Changes to a nanobody against an NAD(P)-binding domain-containing protein, told in order

The target is an NAD(P)-binding domain-containing protein from Bacilli; the sequence shown may be one domain of it.

Target, numbered from its first residue: MKLAILAANGQIARIVENRILNEDQFKDVELTLMLRNSNRLSDLADNPRVTIIEGDLNNPADVEKAVKGQDMVFNAVIDHDDAGHNRPTHNIIDAMKKDGVNRLVLTNLLGIYDEVPGEFGKWNRDTCFGGTVTDDNAAVMSDKLAAESGLDYTTLRLPWLNDRNEVKYTITHKDDEFVGVSGSRQSIADVVLKIVADPTFGSNDSLGIADPNTQGSNRPVY

Starting nanobody, numbered straight along the chain: QVQLVESGGGLVQPGGSLRLSCAASGITYGEPTWGWYRQAPGKQRELVARSFPSGKTDYADSVKGRFTISRDNDKSTVYLQMNSLKPEDTAVYYCNIELINLGEMSLDESWGQGTQVTVSS

Every structure and every binding effect below was computed; they may be plausible, but none was measured.

The first mutant carried S106T and E109D, both in CDR3. In the starting design, Ser106 lightly touched the target's Trp160 and Arg185, and Glu109 lightly touched its Arg219. There was reason to expect that S106T plus E109D would make binding much weaker, so the starting design remained the incumbent. The model gave no trustworthy placement for either new residue. Asp keeps the negative charge of Glu on a shorter side chain, so poorer reach toward Arg219 may have contributed, but the pair was not separated.

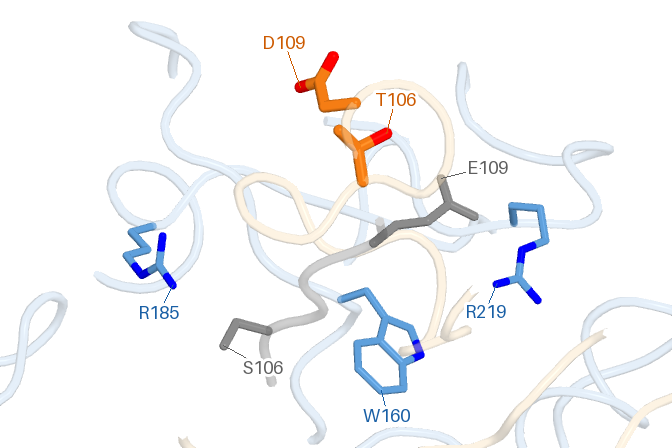
S106T and E109D laid onto the earlier design's pose, near target residues Trp160, Arg185 and Arg219, with the old side chains gray, the new ones orange and the target blue. Here and below, any dashes link polar atoms that lie close in one sampled model; the text follows the consensus of the predictions, so the two can differ.

Next came S54K in CDR2 with E98D and I100T in CDR3. Ser54 brushed the target's Gly130, Glu98 formed a salt bridge with Arg219, and Ile100 packed against Thr127 and Trp160. Should these three be made, recognition of the target was predicted to deteriorate badly, and the incumbent stayed. No reliable pose came out, so there are no new contacts to read. Swapping greasy Ile for smaller, more polar Thr beside Trp160 is one plausible cost among three changes.

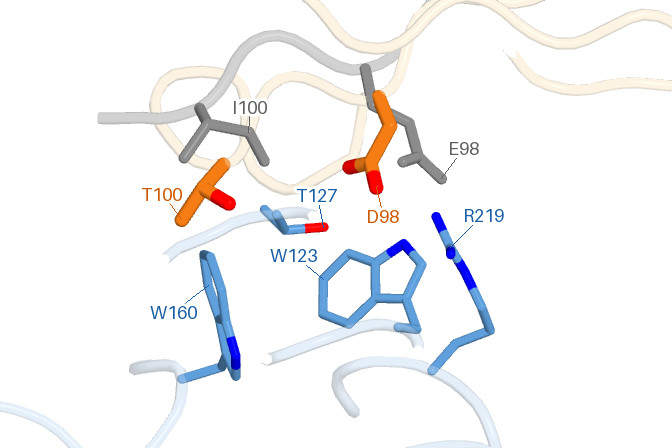
E98D and I100T laid onto the earlier design's pose, near target residues Trp123, Thr127, Trp160 and Arg219.

The next mutant changed CDR2 alone: F52S, S54T and D58Y. Phe52 packed on the target's Asp126 and Thr127, Ser54 touched Gly130, and Asp58 paired with Lys122 in a salt bridge while sitting near the like-charged Asp126. When you put the three into the binder, predicted affinity for the target fell a long way, and the incumbent held its place. Again the model could not settle the complex. The set removed a large aromatic and a negative charge facing a lysine; either loss might matter, and nothing here tells them apart.

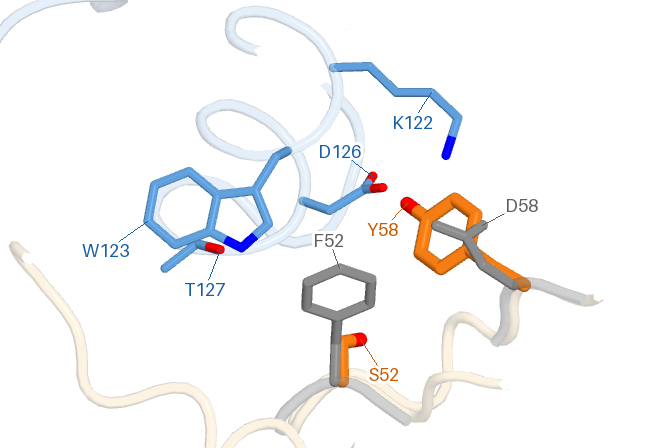
F52S and D58Y laid onto the earlier design's pose, near target residues Lys122, Trp123, Asp126 and Thr127.

S106T then returned, this time with T33L in CDR1. Thr33 had no steady contact with the target, and Ser106 had its light touches on Trp160 and Arg185. Re: T33L plus S106T on this binder — predicted to bind the target more tightly, and it became the new incumbent. Leu33 now lightly touched Trp123 and Thr127, while Thr106 reached Trp160, Leu161, Arg185 and Tyr222, also lightly. Nearby, Leu102 gained packing on Trp160 and lost it on His80. A greasy Leu near Trp123 is a reasonable explanation, though the two changes came together.

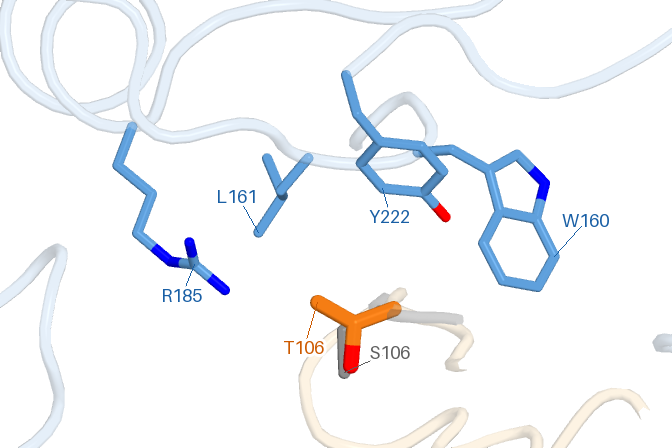
S106T near target residues Trp160, Leu161, Arg185 and Tyr222.

On that design, two CDR3 glutamates were replaced: E98L and E104F. Glu98 by now only grazed Trp123 and Arg219, and Glu104 grazed Gln11, Leu161 and Arg185. There was reason to expect that E98L plus E104F would make binding stronger, and this mutant became the incumbent. Leu98 lightly touched Trp123 and Tyr222, and Phe104 packed on Val77. Leu102 regained His80, and Gly103 gained a backbone-to-backbone hydrogen bond with Ile78. The Asp58 salt bridge with Lys122 disappeared, as did Ile100's packing on Thr127. Trading charge for greasy surface probably suited this patch, but the credit is shared.

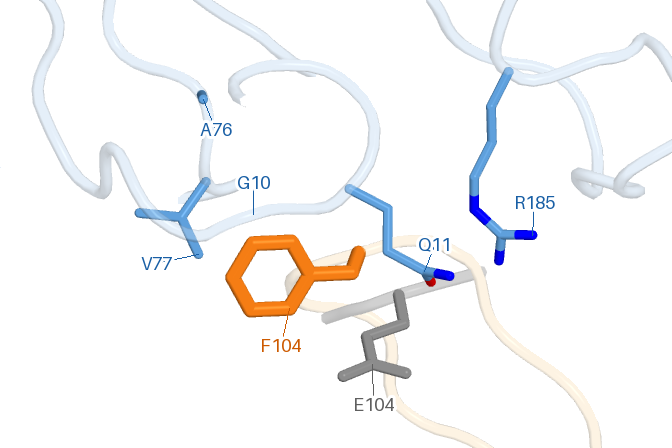
E104F near target residues Gly10, Gln11, Ala76, Val77 and Arg185.

The next mutant paired S54A in CDR2 with G103R in CDR3. Ser54 touched Asp126 and Gly130 lightly, and Gly103 held that backbone bond to Ile78. Should S54A and G103R be made, recognition of the target was predicted to continue unaltered, so the incumbent stayed. Ala54 still touched Gly130. Arg103 kept the backbone bond, packed on Val77 and Asp81, and made a salt bridge with Asp81, but it also came close to the target's Arg36. Attraction and repulsion may have roughly cancelled.

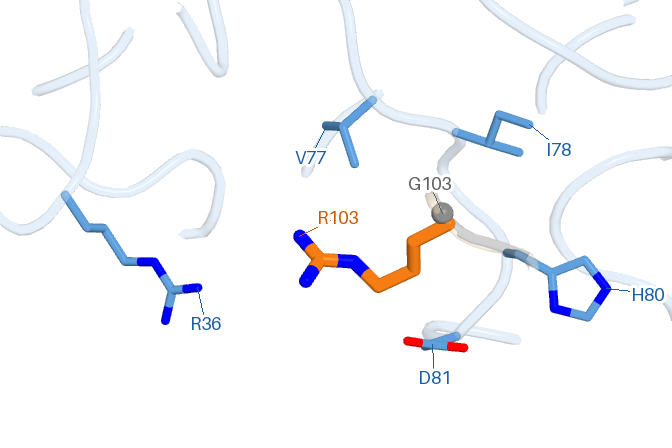
G103R near target residues Arg36, Val77, Ile78, His80 and Asp81.

Then came P32K in CDR1 with K56L in CDR2. Pro32 had no steady target contact; Lys56 packed on and salt-bridged Asp126, with the like-charged Lys122 nearby. When you put P32K and K56L into the binder, predicted affinity for the target fell steeply, and the incumbent was kept. The modelled complex was not dependable, so the contacts don't explain the loss. Both the added Lys32 and the lost Lys56 were open suspects.

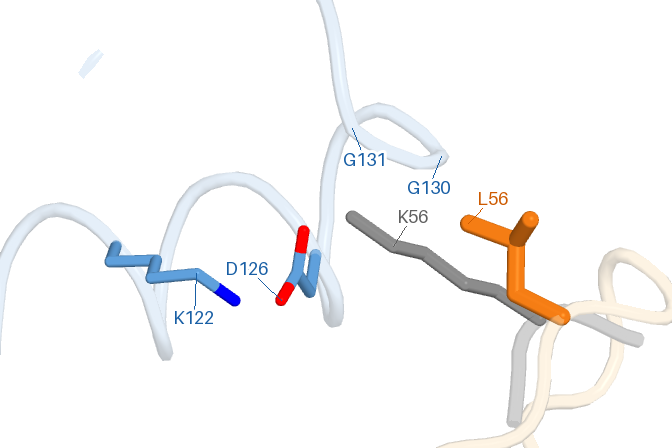
K56L laid onto the earlier design's pose, near target residues Lys122, Asp126, Gly130 and Gly131.

P53L and F104Q followed. Pro53 grazed Thr127, and Phe104 packed on Val77. Re: P53L plus F104Q on this binder — predicted to bind the target far more loosely, so the incumbent stood. Leu53 found no steady contact, and Gln104 only skimmed Gln11, Val77 and Leu161. Asp58 recovered its salt bridge with Lys122, but Leu33 lost its packing on Trp123. Polar Gln is a poor stand-in for an aromatic ring against Val77, which probably hurt, though P53L can't be excluded.

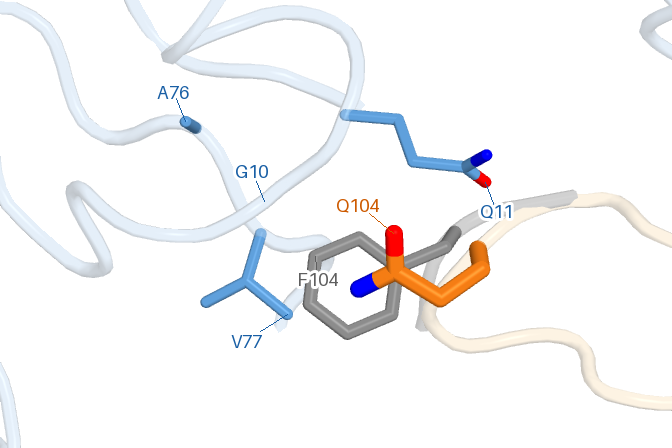
F104Q near target residues Gly10, Gln11, Ala76 and Val77.

G103R was tried again, now with Y29D in CDR1. Tyr29 had no steady target contact, and Gly103 had its backbone bond to Ile78. There was reason to expect that Y29D plus G103R would make binding neither stronger nor weaker, and the incumbent was unchanged. Asp29 still made no steady contact. Arg103 repeated its earlier pattern: salt bridge to Asp81, backbone bond kept, the target's Arg36 uncomfortably near. The same balance of charges would fit both results.

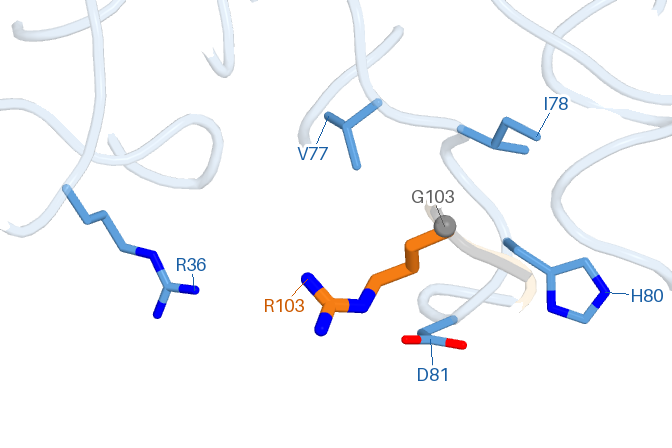
G103R, from the mutant with Y29D, near target residues Arg36, Val77, Ile78, His80 and Asp81.

The P32K and K56L pair also came back, with T106S added. Pro32 was still free of the target, Lys56 still paired with Asp126, and Thr106 lightly touched Gln11, Trp160 and Arg185. Should all three be made, recognition of the target was predicted to deteriorate severely, leaving the incumbent in place. No firm pose emerged, and the contacts again give no reason. Adding T106S had not rescued the pair.

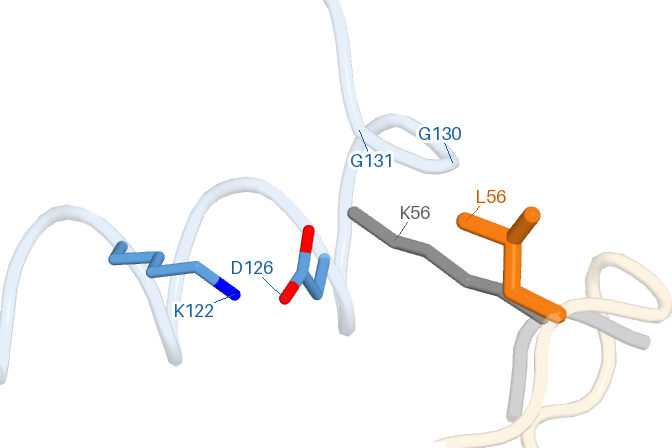
K56L, from the mutant with T106S, laid onto the earlier design's pose near target residues Lys122, Asp126, Gly130 and Gly131.

Next were S54L and I100V. Ser54 lightly touched Asp126 and Gly130, and Ile100 packed on Trp160. When you put S54L and I100V into the binder, predicted affinity for the target held, and the incumbent stayed. Leu54 packed on Phe129 and Gly130, and Val100 on Thr127 and Trp160. Lys56 picked up Gly130 but lost its salt bridge with Asp126. The new greasy contact may have paid for the lost charge pair.

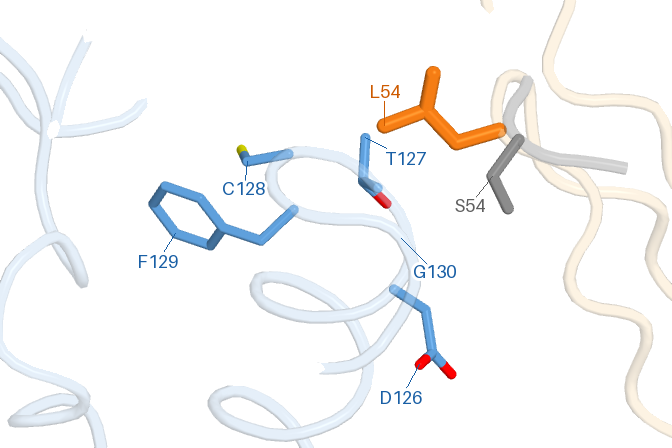
S54L near target residues Asp126, Thr127, Cys128, Phe129 and Gly130.

I100V was then combined with T106R. Ile100 packed on Trp160, while Thr106 touched Gln11, Trp160 and Arg185. Re: I100V plus T106R on this binder — predicted to bind the target just like the incumbent, which was retained. Val100 again packed on Thr127 and Trp160, and Arg106 lightly touched the same three residues as Thr106 had. Val is as greasy as this spot seems to need, and an Arg near the target's Arg185 has little obvious to gain.

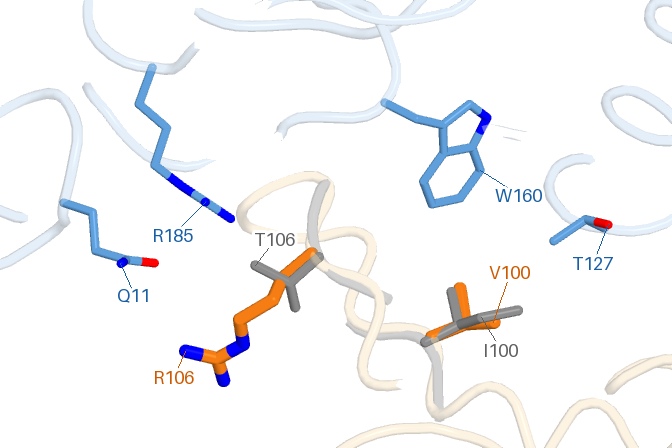
I100V and T106R near target residues Gln11, Thr127, Trp160 and Arg185.

The following mutant had L33N in CDR1 and S54I in CDR2. Leu33 packed on Trp123 and Thr127; Ser54 touched Asp126 and Gly130. There was reason to expect that L33N plus S54I would make binding much weaker, so the incumbent remained. Asn33 only grazed Thr127, Ile54 packed on Gly130, and Asp58 drew near the like-charged Asp126. Losing a greasy side chain from Trp123 is the likelier cause, since S54L had been tolerated, but Ile is not Leu.

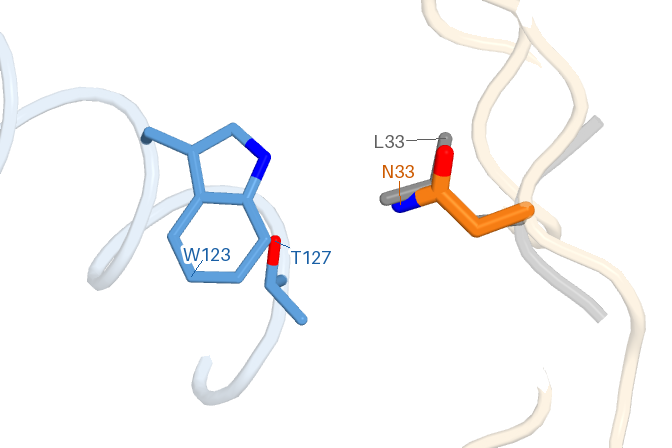
L33N near target residues Trp123 and Thr127.

Three CDR3 changes came next: L98I, I100E and F104E. Leu98 touched Trp123 and Tyr222, Ile100 packed on Trp160, and Phe104 packed on Val77. Should these be made, recognition of the target was predicted to deteriorate drastically, and the incumbent was kept. The model offered no credible pose. Two negative charges replacing greasy side chains is the plainest suspicion, without saying which mattered more.

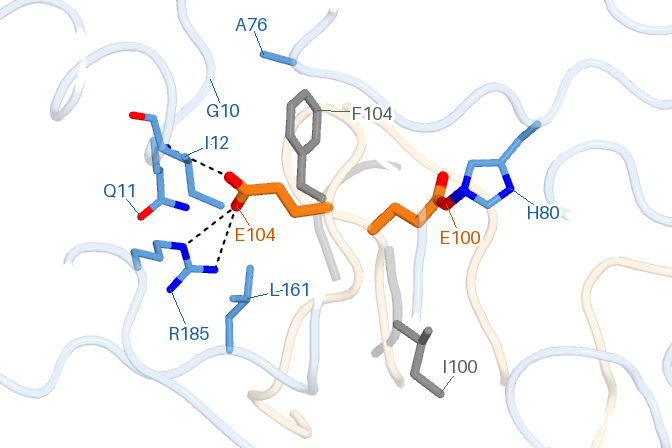
I100E and F104E near target residues Gly10, Gln11, Ile12, Ala76, His80, Leu161 and Arg185.

K56L then reappeared without P32K, joined by T106S and L107V. Lys56 packed on and salt-bridged Asp126 near Lys122, Thr106 made its light touches, and Leu107 packed on Trp160, Pro220 and Tyr222. When you put these three into the binder, predicted affinity for the target rose, giving a new incumbent. Leu56 packed on Asp126 and Gly130, Ser106 still touched Trp160 and Arg185, and Val107 kept all of Leu107's partners. Leu56 also no longer put a positive charge near Lys122, which may have helped. The result shifts suspicion for the earlier failures toward P32K, without proving it.

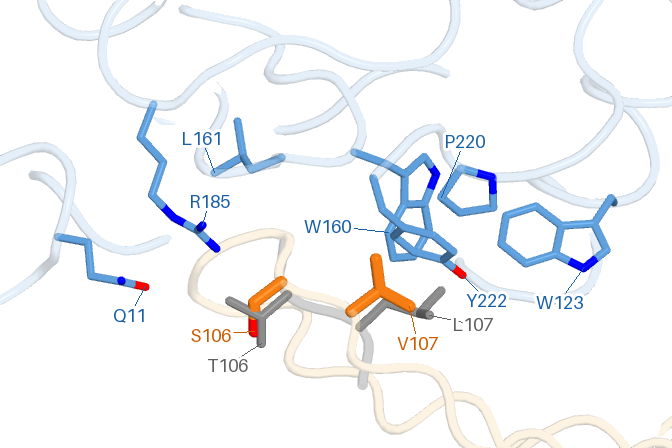
T106S and L107V near target residues Gln11, Trp123, Trp160, Leu161, Arg185, Pro220 and Tyr222.

On this design, F104I was paired with M105F. Phe104 packed on Gly10 and Val77. Met105 packed on Ile78, Leu109, Leu158, Trp160 and Leu161, with a backbone-to-backbone hydrogen bond to Leu161. Re: F104I plus M105F on this binder — predicted to bind the target far more loosely, so the incumbent stayed. Ile104 merely grazed Leu161 and Arg185. Phe105 kept its backbone bond but shifted to Leu109, Leu110, Cys128, Pro159 and Trp160. Leu102 lost His80, and Gly103 lost its bond to Ile78. The bulkier, stiffer Phe may have fitted the Met pocket poorly.

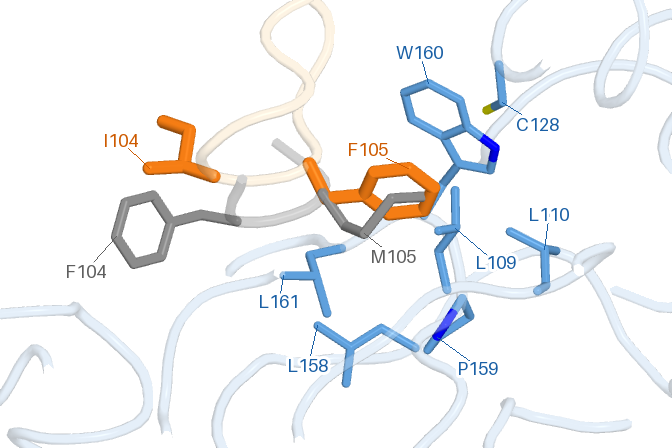
F104I and M105F near target residues Leu109, Leu110, Cys128, Leu158, Pro159, Trp160 and Leu161.

The last mutant carried F104L and E109D. Phe104 packed on Gly10 and Val77, while Glu109 now had a salt bridge with Arg219 and packed on Tyr222. There was reason to expect that F104L plus E109D would make binding much weaker, so the incumbent survived. No usable pose came out. Loss of the aromatic ring, the shorter acid, or both could be responsible.

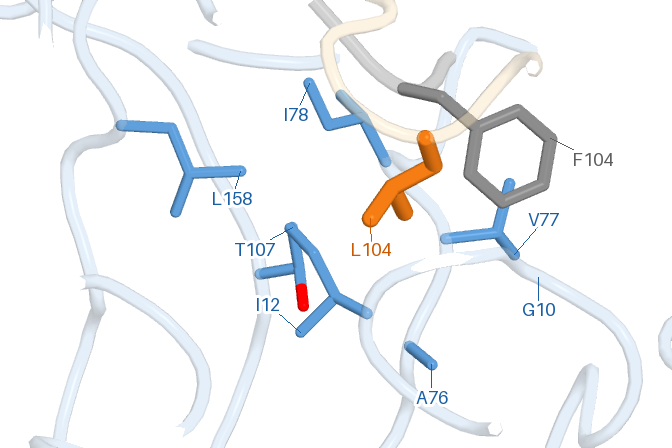
F104L laid onto the earlier design's pose, near target residues Gly10, Ile12, Ala76, Val77, Ile78, Thr107 and Leu158.

The best design overall was therefore the mutant that brought in K56L, T106S and L107V. Relative to the start it carries T33L, K56L, E98L, E104F and L107V, with position 106 back to Ser, and it was predicted to bind far better than the start.

Final nanobody: QVQLVESGGGLVQPGGSLRLSCAASGITYGEPLWGWYRQAPGKQRELVARSFPSGLTDYADSVKGRFTISRDNDKSTVYLQMNSLKPEDTAVYYCNILLINLGFMSVDESWGQGTQVTVSS

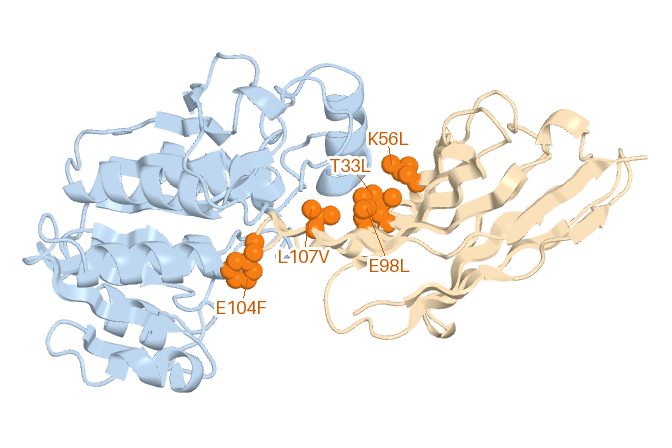
The whole final complex, with the target pale blue, the binder pale orange and the side chains that differ from the start shown as orange spheres.

So what does this target want? The predictions favor a mostly greasy CDR3 surface, supported by CDR1 and CDR2. Met105 sits at the center, among Ile78, Leu109, Leu158, Trp160 and Leu161; keep it, since the one mutant with Phe there did much worse. Position 104 favors Phe against Gly10 and Val77: Gln, Glu, Ile and Leu all appeared in much weaker mutants, though never alone. Position 100 wants Ile or Val against Trp160; Thr and Glu came only with large losses, again in company. Leu at 33 and 98 suits Trp123, and Leu102, never changed, packs on His80, Cys128 and Trp160. Val or Leu at 107 can cover Trp160, Pro220 and Tyr222.

In CDR2, keep Phe52 against Trp123, Asp126 and Thr127, while Leu56 works without the old salt bridge to Asp126. The charge worth keeping is Glu109, facing Arg219: both mutants with Asp there fell far behind, each with a partner change. Gly103 supplies backbone hydrogen bonds to Ile78 and His80, and Arg there brought no predicted gain. Position 106 took Ser, Thr or Arg without clear harm, and position 54 accepted Ala or Leu. Be wary of Lys at 32, present in two large losses, and of polar or charged side chains where the binder meets Trp123, Trp160 or Val77.